Side-chain swaps in a minibinder for a Chloroflexota cupin

The chemical problem at this site was to cover aromatic and aliphatic side chains, many of them on loops, without leaving the charged groups and backbone amides among them short of partners. The target was a cupin 2 conserved barrel domain-containing protein from Chloroflexota, and the binder was a 68-residue minibinder with three helices. All structures and outcomes here were computed, and none was tested at the bench.

Target sequence: MADKTGYGKCIHTKDLIRKIPHYGGKSIVAHDGELDADCSIGYHCIAKPMSFDFVHAHKFPEMLCFIGGDPEDITNLGAEIEFTLGGEKHVIKEPAVVSIPGGVKHCPIVFTKVTRPLVFLEISLTRIWKPGRRPPEKKPGTGREKSTVKAGKKPAGKRSKIIGKI

Starting binder: MSELAKEYIKEIKENQKILKEKYGLTDDDIEEIKEDFYDQYPDLDDDEDNTVLFLYAMSLDRVIRALR

Each design was made from the best one so far, called the parent, and compared with it.

1. I9F, T51F and R62F put phenylalanines where the binder had touched target Ile166, Phe54, and His31 and Ile128, respectively. Together they made predicted binding much weaker. No reliable complex emerged, so the start remained the parent. The rings may have been too bulky, but no single swap could be blamed.

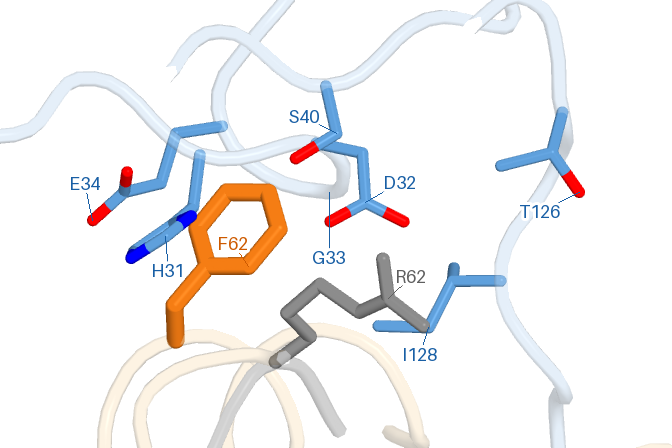
R62F, overlaid on the parent's pose, near target His31, Glu34 and Ile128, with the old side chain gray, the new one orange and target residues blue. Dashes in these pictures mark polar contacts in a single prediction; the description keeps to bonds found in a majority of the models.

2. E11I replaced a salt-bridge partner of target Arg18, D29E lengthened an acid lying against target Trp129, and D43Q changed a loop residue that grazed target Gly157. With these swaps, the binder was expected to bind about as avidly as before, and the parent was kept. Binder Ile11 met target Pro21, Glu29 stayed on target Trp129, and Gln43 brushed target Ala57 and Gly103. Either the salt bridge mattered little or the new contacts offset its loss.

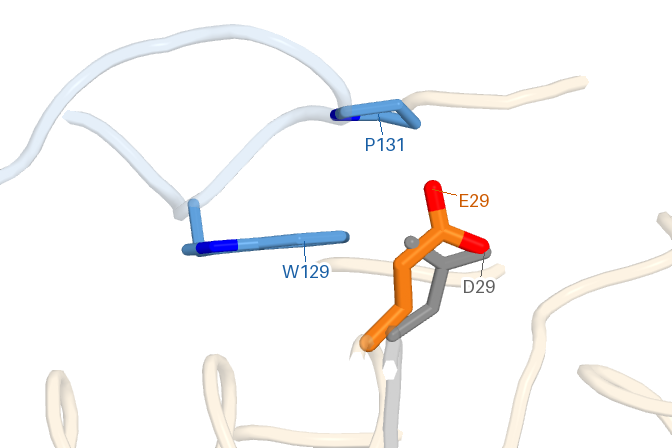
D29E beside target Trp129 and Pro131.

3. Q40N shortened a residue that touched target Phe60 and formed a backbone hydrogen bond with target Lys59. P42I replaced a proline whose backbone bonded to target Lys158. Introducing the pair increased predicted affinity, and this design became the parent. Binder Asn40 kept the old contacts, while Ile42 lay along target Ala57, His58 and Lys59 and bonded backbone to backbone with Ala57. Unlike proline, isoleucine has an amide hydrogen to donate, which may have helped the loops pair. The gain came despite a lost salt bridge between binder Glu35 and target Arg159.

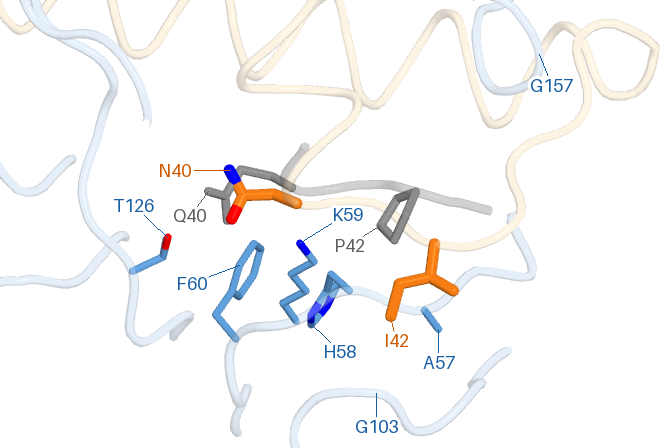
P42I and Q40N beside target Ala57, His58, Lys59 and Phe60.

4. D47W changed a loop residue with no lasting target contact, and V52Y enlarged one that rested on target Ile163. Predicted affinity following these swaps turned out higher, and both were carried forward. Binder Trp47 reached target His56, Tyr52 stayed on target Ile163, and Ile42 added target Gly103. The rings plausibly buried enough surface to outweigh the loss of binder Lys13's contact with target Ile166 and Tyr38's hydrogen bond to target Ser160.

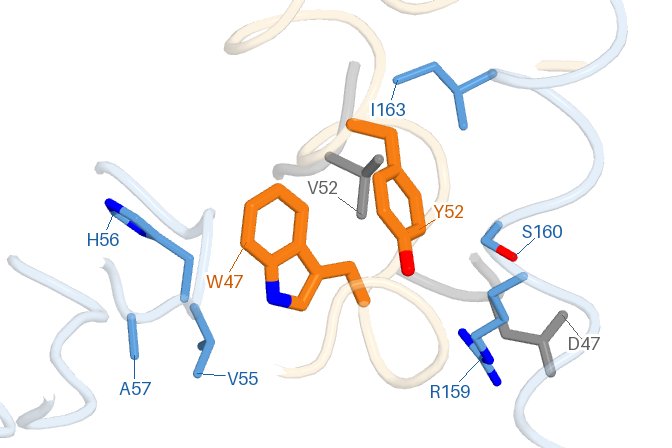
V52Y and D47W near target His56 and Ile163.

5. Q16W replaced a glutamine hydrogen-bonded to the backbone of target Ile166. R65I replaced an arginine that touched target His31, bonded to the Val29 backbone and formed a salt bridge with Glu34. Carrying both, the binder was predicted to attach far less firmly, and the parent stood. It had no dependable placement on the target. Both swaps removed polar partners, and this design could not separate their effects.

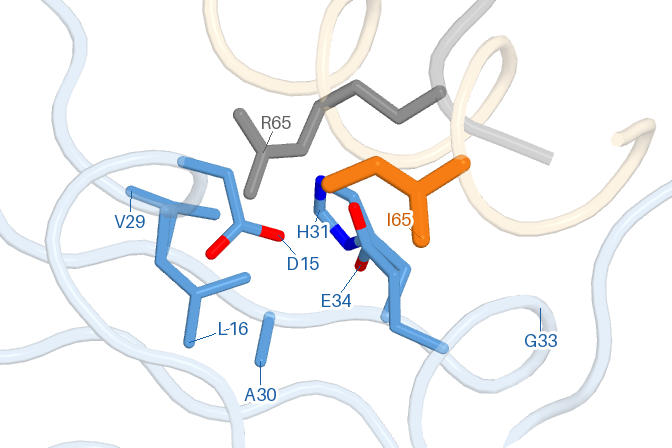
R65I, overlaid on the parent's pose, near target Val29, His31 and Glu34.

6. F37W enlarged a residue with no persistent target contact, and N40L altered the one touching target Phe60 and bonded to the Lys59 backbone. This variant was predicted to associate much less readily than the parent and was dropped. Its position on the target was unresolved. Leucine may have suited the polar loop junction poorly, or tryptophan may have crowded the binder's own fold.

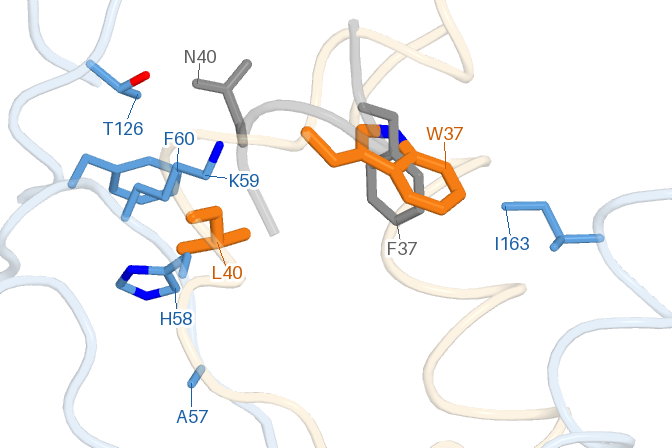
N40L and F37W, overlaid on the parent's pose, near target Lys59, Phe60 and Ile163.

7. Y52W enlarged the ring on target Ile163, and V63G removed a side chain that touched target Trp129. The pair made predicted binding much weaker, with no convincing complex, and neither was kept. Glycine gives up nonpolar contact and tends to destabilize helices, though a poor fit of the larger ring was also possible.

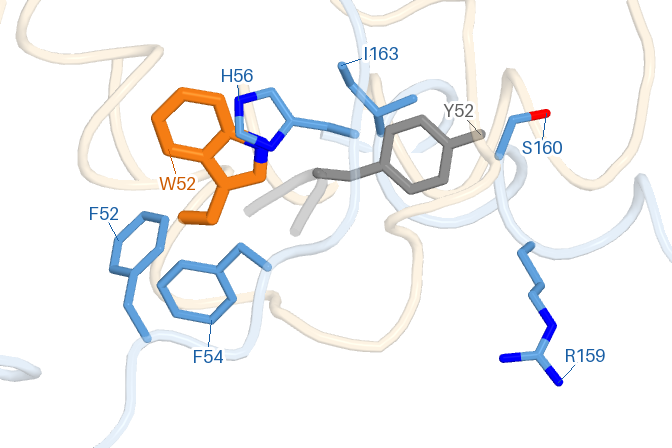
Y52W, overlaid on the parent's pose, near target Phe54, His56 and Ile163.

8. E11Q and D61E changed acids that formed salt bridges with target Arg18, while R65I again replaced the arginine engaging target Val29, His31 and Glu34. With these swaps, the binder was expected to bind more avidly, and it became the parent. Binder Ile65 nestled against target Arg18, Val29 and His31, whereas Gln11 only skimmed target Pro21 and Glu61 target Arg18. Elsewhere, binder Tyr8 moved from target Pro21 and His22 to Phe54. Nonpolar packing may have repaid the lost salt bridges. Since R65I was tolerated here, suspicion for design 5 fell on Q16W.

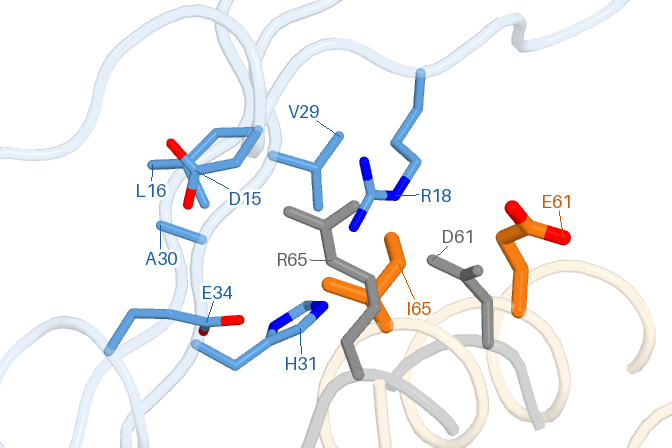
R65I and D61E near target Arg18, Val29, His31 and Glu34.

9. N50D put a charge on a residue that grazed target Phe54, and A57M lengthened one with no regular target contact. Introducing them decreased predicted affinity, so the parent stayed. Binder Asp50 lay against target Phe54, Met57 reached target Pro21, and Tyr8 gained a hydrogen bond to target His22. The added contacts did not explain the decline, although stripping water from a carboxylate beside a nonpolar ring could have been costly.

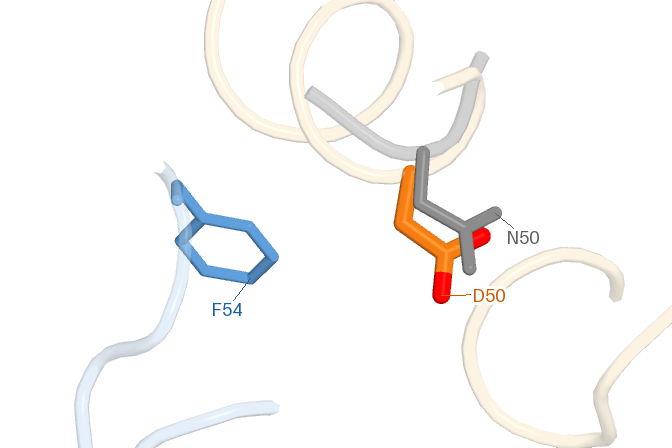
N50D beside target Phe54.

10. Q16W changed a glutamine that now only brushed target Ile166, and L44I changed a loop leucine that made no consistent target contact. Predicted affinity following these swaps turned out far lower, and both were discarded. No trustworthy complex formed. The result echoed design 5, hinting that tryptophan fitted badly at binder position 16.

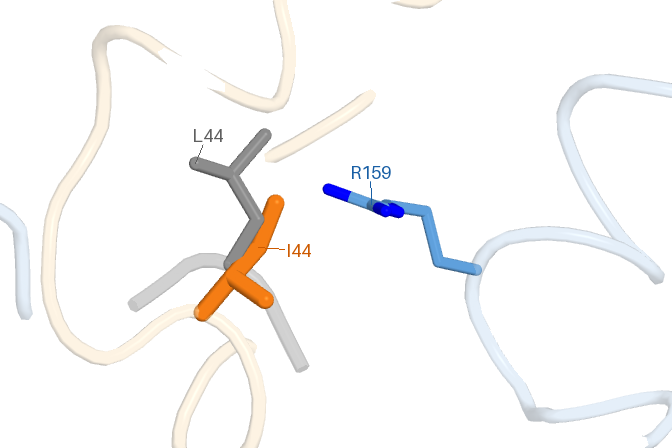
L44I near target Arg159.

11. Q16V replaced the same glutamine near target Ile166, and T51Y enlarged a threonine resting on target Phe54. Carrying these, the binder was predicted to attach far less firmly, and the parent was retained. Binder Val16 held no contact, while Tyr51 met target Phe52 and Phe54. The binder sat differently, and its Tyr8, Tyr41 and Phe54 lost contact with target Phe54, His56 and Phe52, respectively. A large ring at position 51, also present in design 1, may have displaced its neighbours, though losing Gln16 could have contributed.

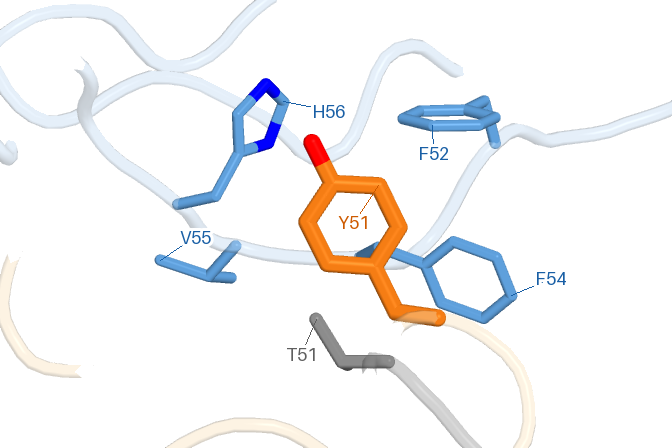
T51Y near target Phe52, Phe54 and His56.

12. Y8L removed a ring lying on target Phe54, together with Q16W at the light contact with target Ile166 and L44I at the unengaged loop position. The variant was predicted to associate far less readily than the parent and was set aside. It could not be placed with any certainty. Q16W was again the common factor, though its slight contact offered little explanation.

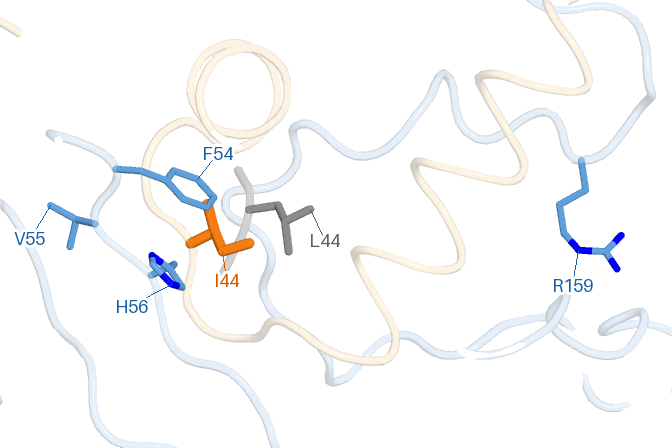
L44I near target Phe54, His56 and Arg159.

13. I12V trimmed a residue on target Ile166, and D49S shortened one on target Ile162. R68Y replaced the terminal arginine, which bonded to the backbone of target Asp15 and lay against the like-charged Arg18. These swaps made predicted binding much weaker, and the parent stood. No credible complex remained. Thinner cover for the target's isoleucines or loss of the arginine's hydrogen bond might have been responsible.

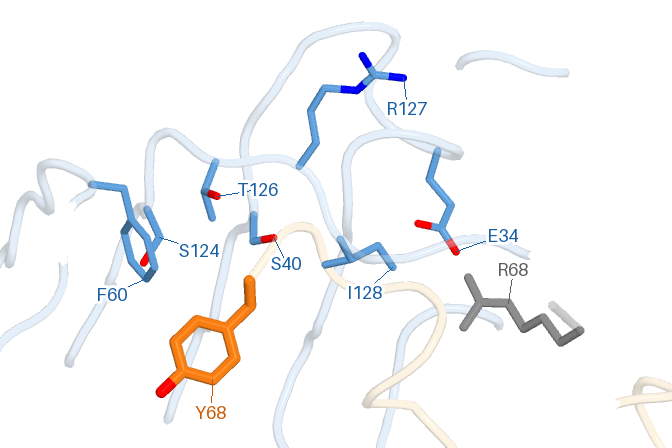
R68Y, overlaid on the parent's pose, near target Glu34, Phe60 and Ile128.

14. Y8L replaced the tyrosine on target Phe54, while L44I and A57M changed residues without lasting target contacts. With this set, the binder was expected to bind more avidly, and it became the parent. Binder Met57 and Gln11 settled on target Pro21, which Leu8 brushed, and Ile44 grazed target Ile163. Binder Leu4 took over contact with target Phe54, and Lys34 bonded to the target's Gly164 backbone. The smaller leucine may have made room for methionine, which could explain why A57M fared differently in design 9, as could the absence of N50D. The result also pointed to Q16W in designs 10 and 12.

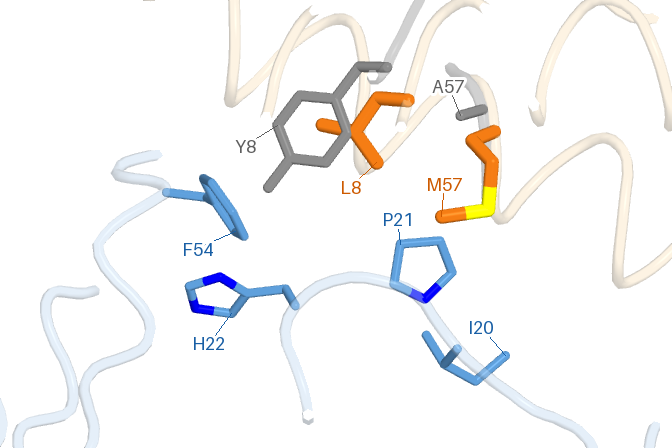
Y8L and A57M near target Ile20, Pro21, His22 and Phe54.

15. N40W enlarged the asparagine at target Lys59 and Phe60. R68I replaced the arginine that bonded to target Asp15, sat near Arg18 and now formed a salt bridge with Glu34. Introducing the pair sharply decreased predicted affinity, and neither was kept. No well-defined complex was found. Both positions had also lost their polar side chains in designs 6 and 13, so either could have been the cause.

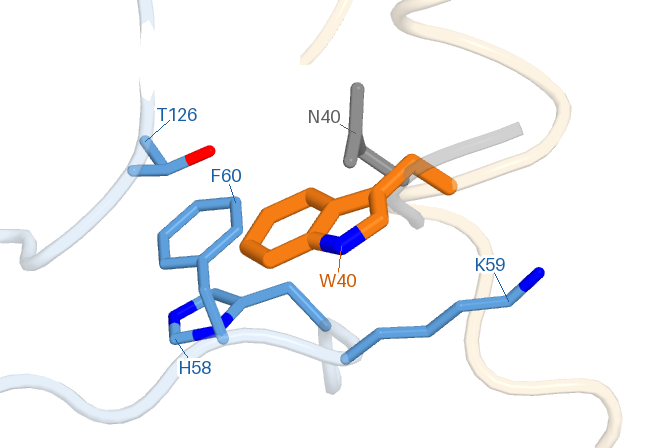
N40W, overlaid on the parent's pose, near target His58, Lys59 and Phe60.

16. L25F enlarged a leucine on target Trp129, and F54H changed the binder phenylalanine lying among target Ile20, Phe52 and Phe54. Predicted affinity following these swaps turned out lower, leaving the parent in place. Binder Phe25 touched target Pro131 instead, and His54 kept only target Phe54. The binder also moved, losing contacts with target Pro21, Gly103 and Gly164. A smaller, more polar ring probably served this hydrophobic patch less well, though L25F may have shared the cost.

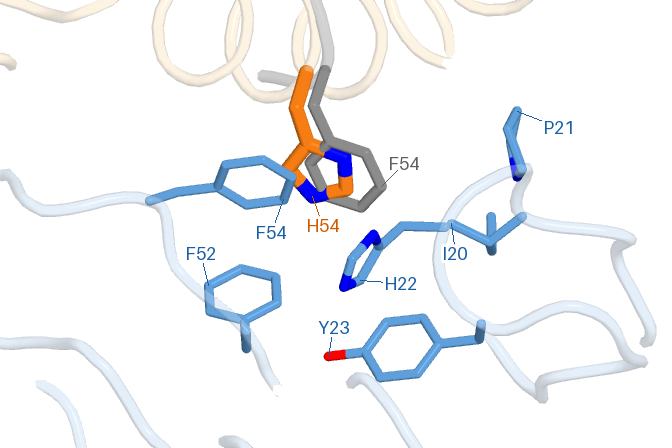
F54H near target Ile20, Phe52 and Phe54.

17. I42P restored proline where isoleucine had bonded to target Ala57 and touched His58, Lys59 and Gly103. W47E replaced the ring on target His56 with an acid. Carrying both, the binder was predicted to attach far less firmly, and the parent was kept. Binder Pro42 only skimmed the target loop, without the backbone bond, Glu47 found no stable partner, and Tyr52 left target Ile163. Undoing contacts gained in designs 3 and 4 was the likely reason.

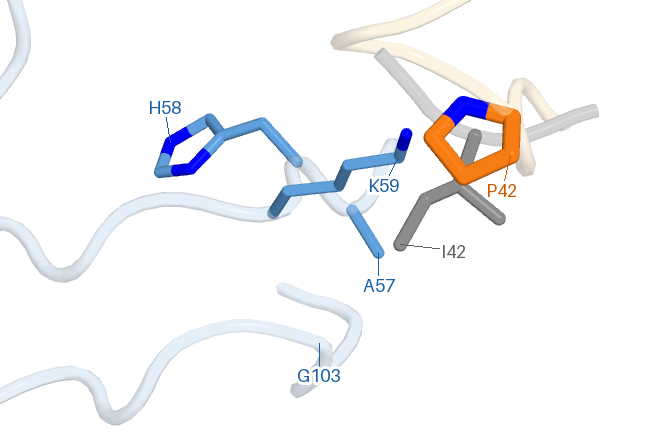
I42P near target Ala57, His58, Lys59 and Gly103.

Design 14 was the best overall, with a confidently modelled interface and far stronger predicted binding than the start. It carried Y8L, E11Q, Q40N, P42I, L44I, D47W, V52Y, A57M, D61E and R65I.

Final binder: MSELAKELIKQIKENQKILKEKYGLTDDDIEEIKEDFYDNYIDIDDWEDNTYLFLYMMSLERVIIALR

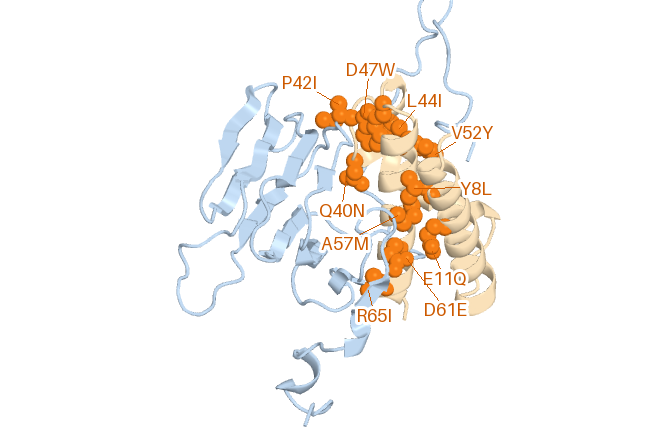
The final complex, with the target pale blue, the binder pale orange and side chains that differ from the start as orange spheres.

Swaps always came in groups, so single-position preferences remained inferences. The predictions favored a binder loop paired with target Ala57 to Phe60, with a small polar side chain at binder position 40 and an aliphatic residue with a free backbone amide at 42. They favored aromatic rings at binder 47 against target His56, at 52 against target Ile163, and at 54 among target Ile20, Phe52 and Phe54. Nonpolar chains suited binder 57 on target Pro21 when accompanied by Leu8, 63 on target Trp129, and 65 on target Arg18, Val29 and His31. Binder Ile9 and Ile12 covered target Ile166, while Glu61 and Arg68 supplied salt bridges to target Arg18 and Glu34.

The predictions argued against replacing binder Gln16, especially with tryptophan. More tentatively, they disfavored large rings at 51, hydrophobic replacements at 40 or 68, proline at 42, acids at 47 or 50, histidine at 54 and glycine at 63.